The target was phosphopantetheine adenylyltransferase from the Terrabacteria group.

Target sequence: MSKVLYPGSFDPITKGHMNIIEQASNLFDEVVIAVLKNPSKKNYLFTFEERVEIIKELYRKVNNIKVVTGNTATIDLALLHECKAIIRGLRSISDFDYEIGLSQINRELTNNEINTICLFADKNYQFVSSSMVKEVFSLNKDISTYVHPLVEEKMLIKRRILTK

Starting binder sequence: MKKYIKLTKKKLESGEIVYVADFYFDDVLAMIVIKGLERLKANYEYFEKLVKEGKFDYLEVNLN

Here is the predicted structure of the unmutated complex.
């Protein structure tokens, strides 16, 4: 059974991420979505628990998609969950210089057990990122083309809470 | 060390055609899955650049 890990902060999960997950689910038997707790980033919109809950709700009824968490490095999560590869999203082929370097490190650290698989989001989502979505959202502009309706609802609720 | 890029065409179970670039450092190090001819062309140019720059020894193409 081919199992792959798709790691990310997902703050928020975007239609670009969901497109990558869909592609991976068509290529492999199981996709393990790994929500990373603390990658030393600032300006999180959602708490770790909120990000996990949102993604679990989105994929609750999809049999070959699992959501996992952990406090360990991405490669350790891949090994723990018996994944053969880590999925990375590319926006342009020029991003691959970084990814090939990371792939070498990951393969060495896992004794050649973990490969890297890079996927391009479909053309409509090529430039969609969590950061772009948060920027558009902070300007009170429409984000419905970039995120699932459930995610948009959660973002609107969060904004009401934060803007007292 | 055998460093090369192998580009092939694959048909998915859904019937969709994709192009797969396997990057070898002896064994497969990484893979890129490419959809569509426009993206394939841009990626192919990049792969040729990697070989020209000596980062990989050759590009093997089988798009039958």
């Amino acid at each position: 059974m081919s199992k792959v890990l798709y790691p990310g902060s997902f703050d928020p999960i975007t239609k670009g991420h969901m497109n990558i997950i869909e592609q991976a689910s068509n290529l492999f038997d199981e996709v393990v979505i790994a929500v990373l707790k603390n990658p030393s980033k600032k300006n999180y919109l959602f708490t770790f628990e909120e990000r996990v809950e949102i993604i679990k709700e989105l994929y609750r009824k999809v049999n070959n998609i699992k959501v996992v968490t952990g406090n360990t490095a991405t490669i350790d999560l891949a090994l723990l969950h018996e994944c053969k590869a880590i999925i990375r999203g590319l926006r342009s082929i020029s991003d691959f210089d970084y990814e090939i370097g990371l792939s070498q490190i990951n393969r060495e650290l896992t004794n050649n057990e973990i490969n890297t698989i890079c996927l391009f989001a479909d053309k409509n989502y090529q430039f969609v990122s969590s950061s772009m979505v948060k920027e558009v959202f902070s300007l009170n502009k429409d984000i419905s083309t970039y995120v699932h309706p459930l995610v948009e609802e959660k973002m609107l609720i969060k904004r009401r809470i934060l803007t007292k | 060390m055998k460093k090369y890029i192998k580009l092939t065409k694959k048909k998915l179970e859904s019937g969709e055609i994709v192009y797969v670039a396997d990057f070898y450092f002896d064994d497969v190090l990484a893979m890129i899955v490419i959809k569509g001819l426009e993206r394939l062309k841009a990626n192919y140019e990049y792969f040729e650049k990697l070989v020209k720059e000596g980062k990989f020894d050759y590009l093997e193409v089988n798009l039958n």

Every structure and effect reported here came from computation, and none was measured.

What p.Leu12Phe + p.Glu38Ala did to predicted binding, relative to the starting template, was essentially nothing. On the binder's first strand, Phe12 rested against the target's Leu27 as Leu12 had, so either hydrophobic side chain seemed to serve. Position 38, in the binder's helix, had no consistent target contact as Glu or Ala. The starting design remained the template.

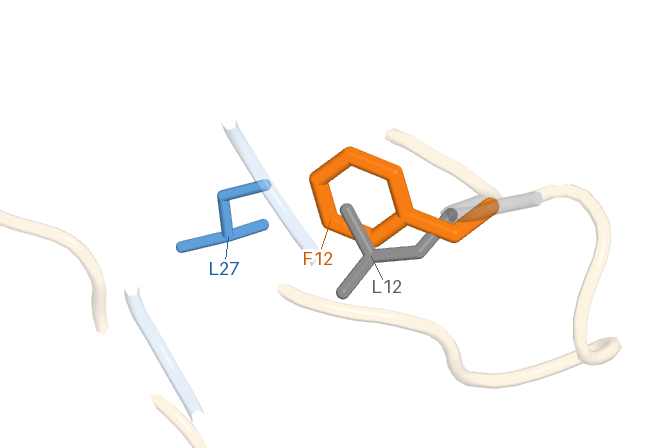
The p.Leu12Phe mutation beside the target's Leu27, with the old side chain in gray, the new one in orange and target residues in blue. Here and below, any dashes link polar atoms that lie close in one sampled model; the text counts only contacts that most of the models share.

For p.Val28Asn + p.Phe47Glu, we expected far weaker binding than the template's. The binder's Val28, on its third strand, had made a backbone hydrogen bond to the target's Arg107, while its helical Phe47 had only grazed the target's Ile93. The variant could not be placed reliably on the target. Both mutations traded hydrophobic side chains for polar ones, and their effects could not be separated.

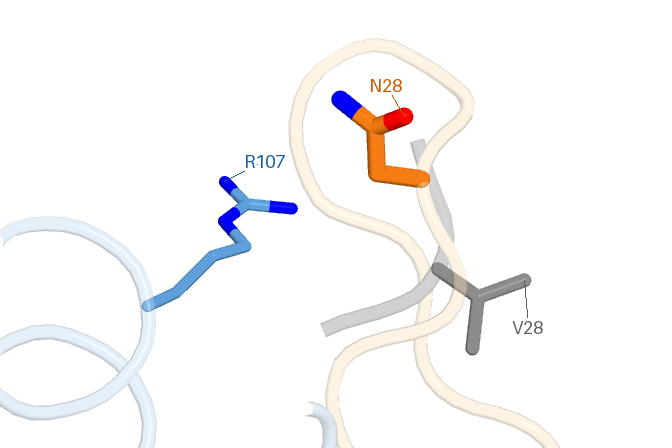
The p.Val28Asn mutation near the target's Arg107, with the variant superimposed on the template's pose.

For p.Glu38Gln, the computed call was much worse. The binder's Glu38 had held no lasting contact with the target, yet replacing its carboxylate with an amide left no dependable model of the complex. The contacts did not explain this, and charge loss alone seemed insufficient, since the Ala38 variant had been tolerated.

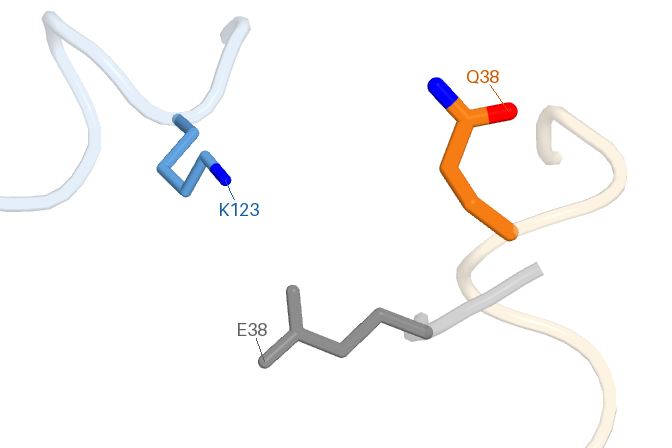
The p.Glu38Gln mutation, shown with the target's Lys123.

With p.Asp27Trp + p.Glu38Trp installed, the design was predicted to be a far inferior binder. The binder's loop residue Asp27 had made a backbone hydrogen bond to the target's Arg107, whereas Trp27 lay against Arg107 and Asn112. Trp38 found no stable partner. The binder's Phe23 reached the target's Ile100, but its Tyr46 lost the target's Phe96. The added aromatic surface brought no net benefit, though neither tryptophan could be blamed individually.

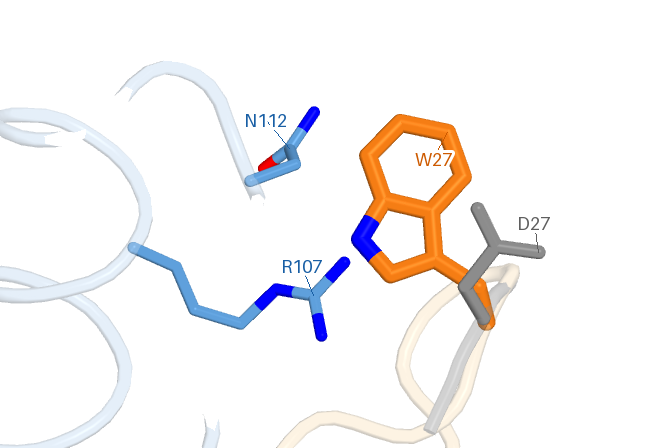
The p.Asp27Trp mutation beside the target's Arg107 and Asn112.

As for p.Glu38Asn, the variant was modelled to bind more loosely than the template. Like Glu38, Asn38 had no persistent target contact, but further along the helix the binder's Tyr46 again came away from the target's Phe96. Any influence of position 38 was therefore probably indirect.

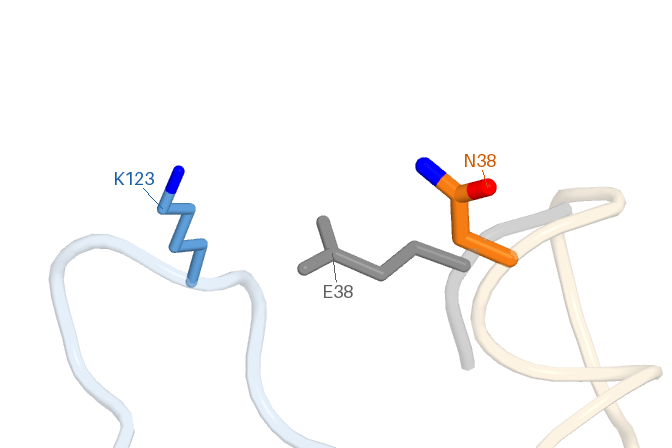
The p.Glu38Asn mutation, shown with the target's Lys123.

Set against the template, p.Ile32Glu was predicted to bind far more weakly. From the third strand, the binder's Ile32 had nestled among the target's Leu90, Phe96 and Phe120. With Glu32, no credible binding arrangement emerged, plausibly because burying a carboxylate in that hydrophobic patch would strip it of water without offering a counter-charge.

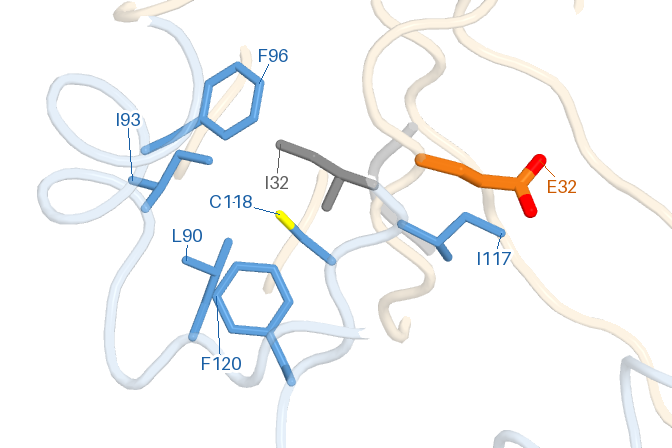
The p.Ile32Glu mutation among the target's Leu90, Ile93, Phe96, Ile117, Cys118 and Phe120, with the variant superimposed on the template's pose.

What p.Ala30Gly + p.Asn43Asp did to predicted binding was reduce it. The binder's strand residue Ala30 had touched the target's Phe96, while Gly30 merely brushed the target's Ser103 and Thr116. In the binder's helix, Asp43 kept Asn43's contacts with the target's Ile93 and Phe120. The binder gained a salt bridge from Asp27 to the target's Arg107 and a backbone hydrogen bond from Leu29 to the target's Ser103, but its Tyr46 lost the target's Phe96. Either a floppier strand or a charge beside hydrophobic residues could have been responsible.

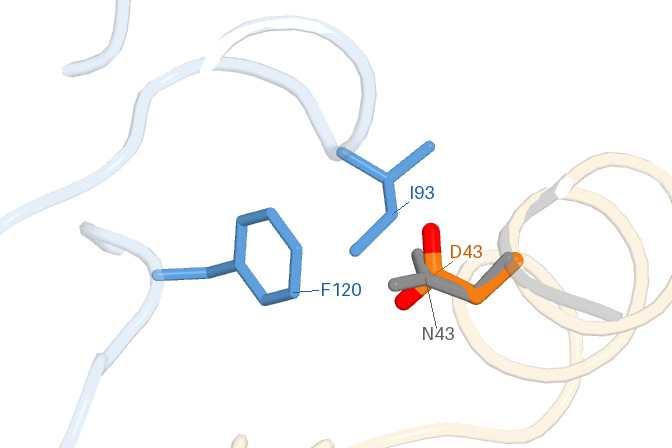
The p.Asn43Asp mutation beside the target's Ile93 and Phe120.

For p.Lys35His + p.Tyr46Val, we expected stronger binding than the template's. On the third strand, the binder's Lys35 had formed a salt bridge with the target's Asp122, whereas His35 leaned on the target's Phe120. In the helix, Val46 kept Tyr46's contacts with the target's Ile93 and Phe96 but could not hydrogen-bond to Asp97.

The binder also shifted. Its Phe23 and Phe25 met the target's Ile100 and its Met1 met the target's Gln104, while its Leu29 stopped packing against the target's Ser103, Gln104 and Arg107. The backbone pairing with the target's Thr116 and Cys118 moved along by one residue, from binder positions 29, 31 and 33 to 30, 32 and 34. The gain may have reflected this new fit, although the comparison could not assign it to either mutation. This variant became the template.

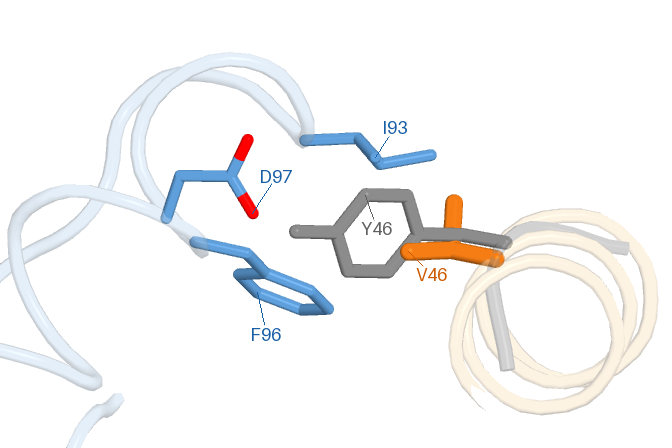
The p.Tyr46Val mutation beside the target's Ile93, Phe96 and Asp97.

For p.Phe23Ala + p.Leu29Tyr, the computed call was much worse. The binder's Phe23, on the second strand, had covered the target's Ile100, and its Leu29 had made a backbone hydrogen bond to the target's Arg107. The variant had no trustworthy bound structure. Removing the ring, enlarging residue 29, or both could have undone the fit.

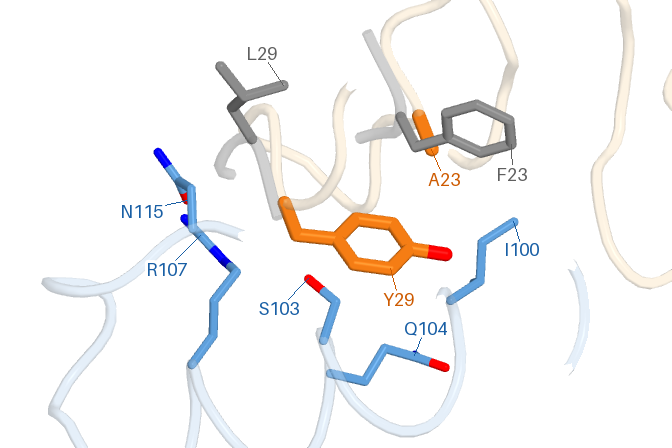
The p.Leu29Tyr and p.Phe23Ala mutations near the target's Ile100, Ser103, Gln104, Arg107 and Asn115.

With p.Val28Ala installed, the design was predicted to be an inferior binder. In the shifted pose, the binder's Val28 had sat against the target's Arg107 and Asn112. Ala28 held neither, presumably because it was too short, and the binder's Met1 also lost the target's Gln104.

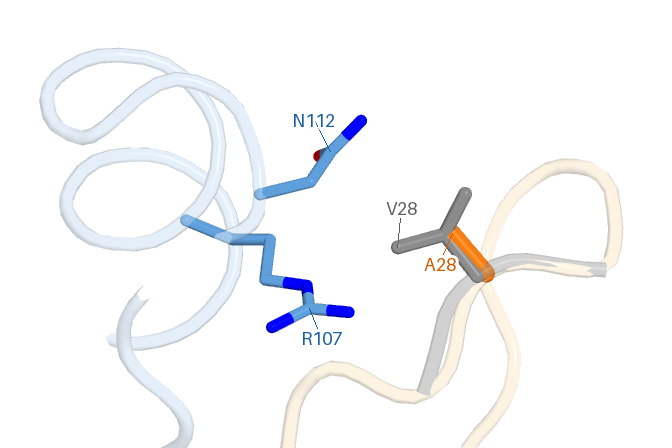
The p.Val28Ala mutation beside the target's Arg107 and Asn112.

As for p.Leu12Tyr + p.Val28Ile, the variant was modelled to bind far more loosely. The binder's Leu12 had touched the target's Leu27, and its Val28 the target's Arg107 and Asn112. With both enlarged, the binder's placement became uncertain, leaving no contacts to show which mutation mattered. Phe12 had been tolerated, but on a template with a different pose.

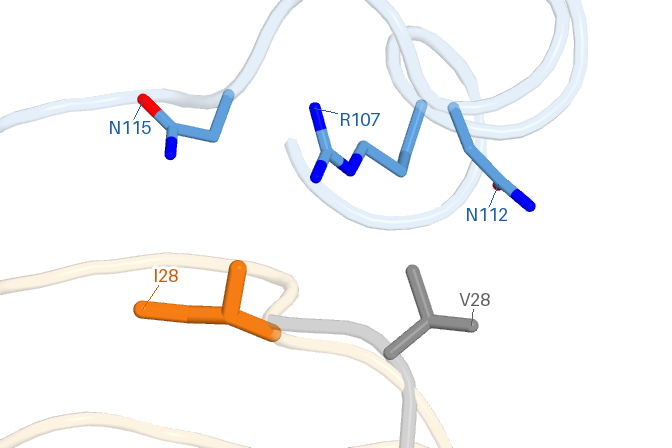
The p.Val28Ile mutation near the target's Arg107, Asn112 and Asn115, with the variant superimposed on the template's pose.

Compared with the template, p.Met31Val was predicted to bind much more weakly. The binder's Met31 had extended from the third strand to the target's Glu99, Ile100, Ser103 and Cys118. Val31 retained only Ile100, suggesting that a short side chain branched next to the backbone could not fill this space.

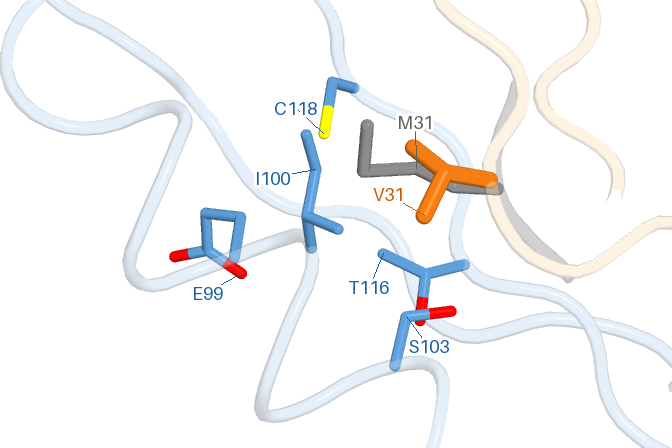
The p.Met31Val mutation among the target's Glu99, Ile100, Ser103, Thr116 and Cys118.

What p.Phe25Trp did to predicted binding was weaken it. On the second strand, the binder's Trp25 met the target's Ile100 and Gln104, as Phe25 had. The binder's Arg39 gained a hydrogen bond to the backbone of the target's Ala121, and its Lys55 packed against the target's Asp97, but its Met1 lost the target's Gln104. The larger ring may have disturbed an already adequate fit.

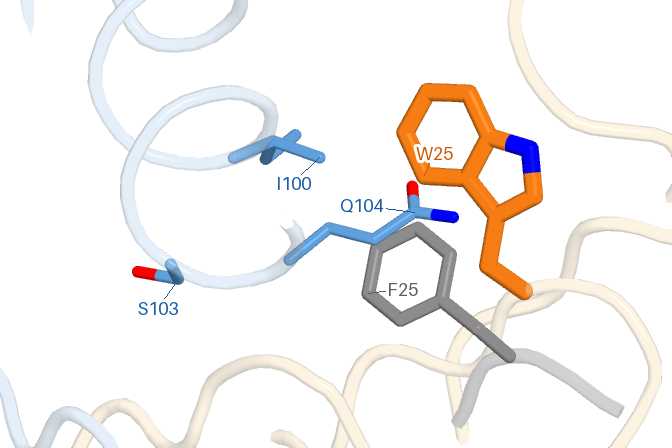
The p.Phe25Trp mutation beside the target's Ile100, Ser103 and Gln104.

For p.Ile32Tyr, we expected far weaker binding than the template's. The binder's Tyr32 preserved both Ile32's backbone hydrogen bonds with the target's Thr116 and Cys118 and its packing against Ile117. The contacts thus left the drop unexplained, though a long aromatic side chain may have sat poorly where the two strands joined.

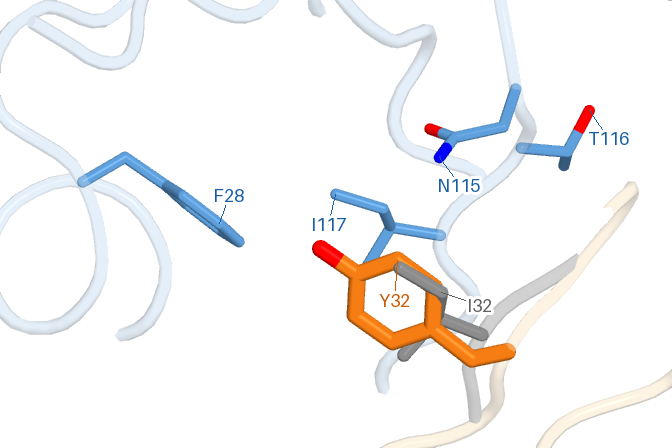
The p.Ile32Tyr mutation near the target's Phe28, Asn115, Thr116 and Ile117.

For p.Ala30Gly, now alone and on the shifted template, the computed call was much worse. The binder's Ala30 had tucked against the target's Ser103 and Arg107 while pairing with the backbone of the target's Thr116. Gly30 gave no convincing complex. Glycine removes the methyl group and forms strands poorly, so it probably compromised both roles.

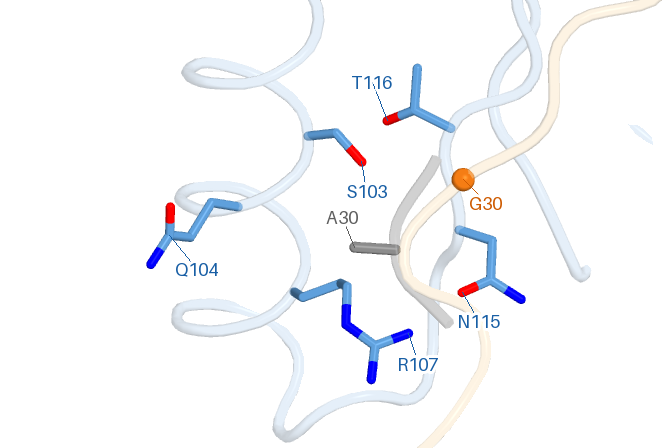
The p.Ala30Gly mutation near the target's Ser103, Gln104, Arg107, Asn115 and Thr116.

With p.Met31Ile installed, the design was predicted to be a far inferior binder. The binder's Ile31 kept the target's Ile100 and Ser103 and added Phe96, but gave up Glu99 and Cys118. The binder's Phe23, Ala30 and Phe47 also lost the target's Ile100, Arg107 and Phe96, respectively. As with valine, branching at the beta carbon appeared to fit badly.

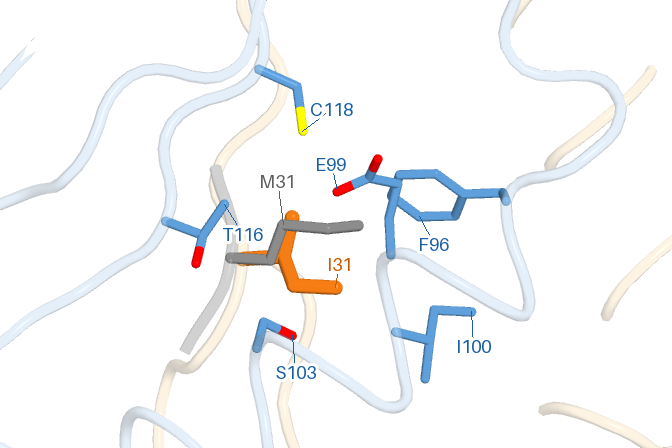
The p.Met31Ile mutation among the target's Phe96, Glu99, Ile100, Ser103, Thr116 and Cys118.

As for p.Met31Leu, the variant was modelled to bind about as well as the template. The binder's Leu31 kept the target's Ile100 and Ser103 and exchanged Glu99 and Cys118 for Phe96 and Thr116, while the binder's Arg39 hydrogen-bonded to the backbone of the target's Ala121. Leucine is isoleucine's size but branches further out, which suggested that shape was decisive here. The template kept Met31.

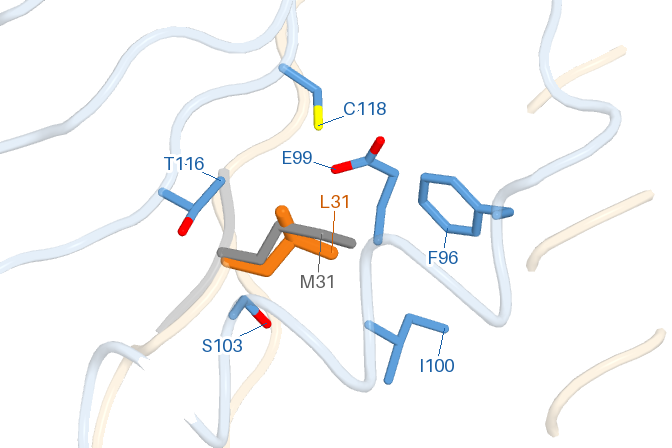
The p.Met31Leu mutation among the target's Phe96, Glu99, Ile100, Ser103, Thr116 and Cys118.

Relative to the template, p.Val28Ile + p.Ala30Leu was predicted to bind more weakly. The binder's Ile28 retained the target's Arg107 and Asn112. Its Leu30 added the target's Gln104 to Ser103 and Arg107, but lacked Ala30's backbone bond to Thr116. The binder's Met1 and Phe25 lost the target's Gln104 and Ile100, respectively. Extra bulk may have wedged the strand away, though neither mutation was tested alone.

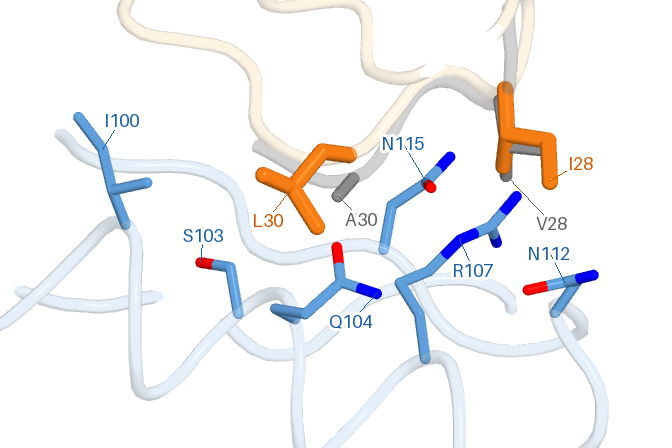
The p.Ala30Leu and p.Val28Ile mutations near the target's Ile100, Ser103, Gln104, Arg107, Asn112 and Asn115.

What p.Val46Tyr did to predicted binding was improve it. The binder's Tyr46 kept Val46's contacts with the target's Ile93 and Phe96 and restored the hydrogen bond to Asp97. The binder's Asn43 also met the target's Phe96, while its Lys55 lost a salt bridge to the target's Asp97. Tyrosine probably suited this spot by offering a ring to the hydrophobic residues and a hydroxyl to the neighboring carboxylate. This variant became the template.

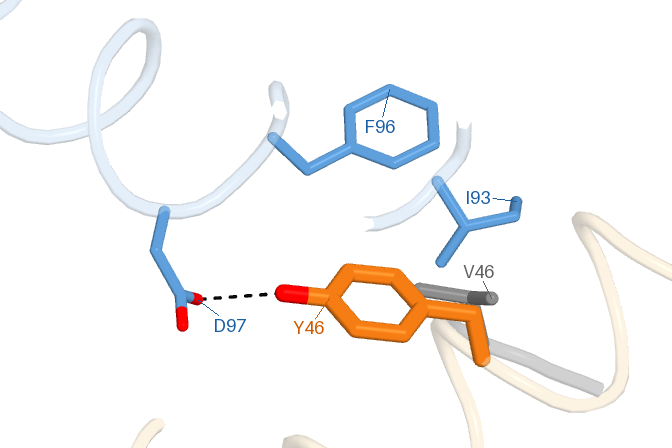
The p.Val46Tyr mutation beside the target's Ile93, Phe96 and Asp97.

That variant was the best overall, with a confidently modelled interface and far stronger predicted binding than the starting design. Because Tyr46 had been restored, its only net mutation was p.Lys35His, which isolated His35 as the source of the improvement over the start.

Final binder sequence: MKKYIKLTKKKLESGEIVYVADFYFDDVLAMIVIHGLERLKANYEYFEKLVKEGKFDYLEVNLN

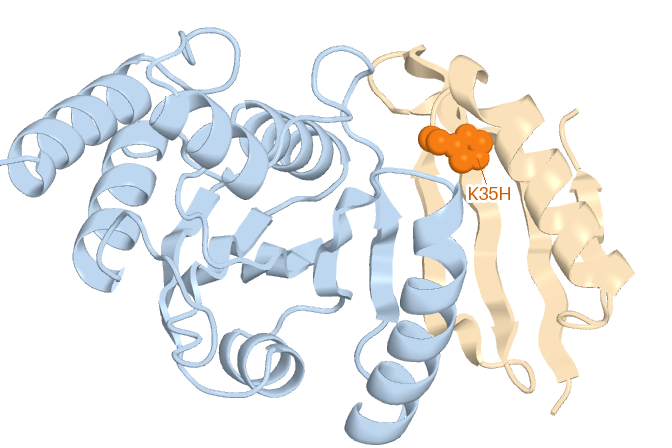
The final complex, with the target in pale blue, the binder in pale orange and the side chain that differs from the start as orange spheres.

Overall, the predictions favored a binder strand that extended the target's sheet, pairing with the target's Thr116 and Cys118 through the binder's Ala30, Ile32 and Ile34. Along that strand they favored valine at 28, alanine at 30, methionine or leucine at 31, isoleucine at 32, and histidine over lysine at 35, against the target's Phe120. The binder's Phe23 and Phe25 covered the target's Ile100, and its Leu12 and Ile34 met the target's Leu27. At binder position 46, tyrosine was preferred to valine for engaging the target's Ile93, Phe96 and Asp97 together.

In the binder, the predictions argued against alanine at 28, glycine at 30, beta-branched residues at 31, glutamate or tyrosine at 32, and tryptophan at 25. They also disfavored glutamine and asparagine at 38, even though that position made no lasting contact with the target.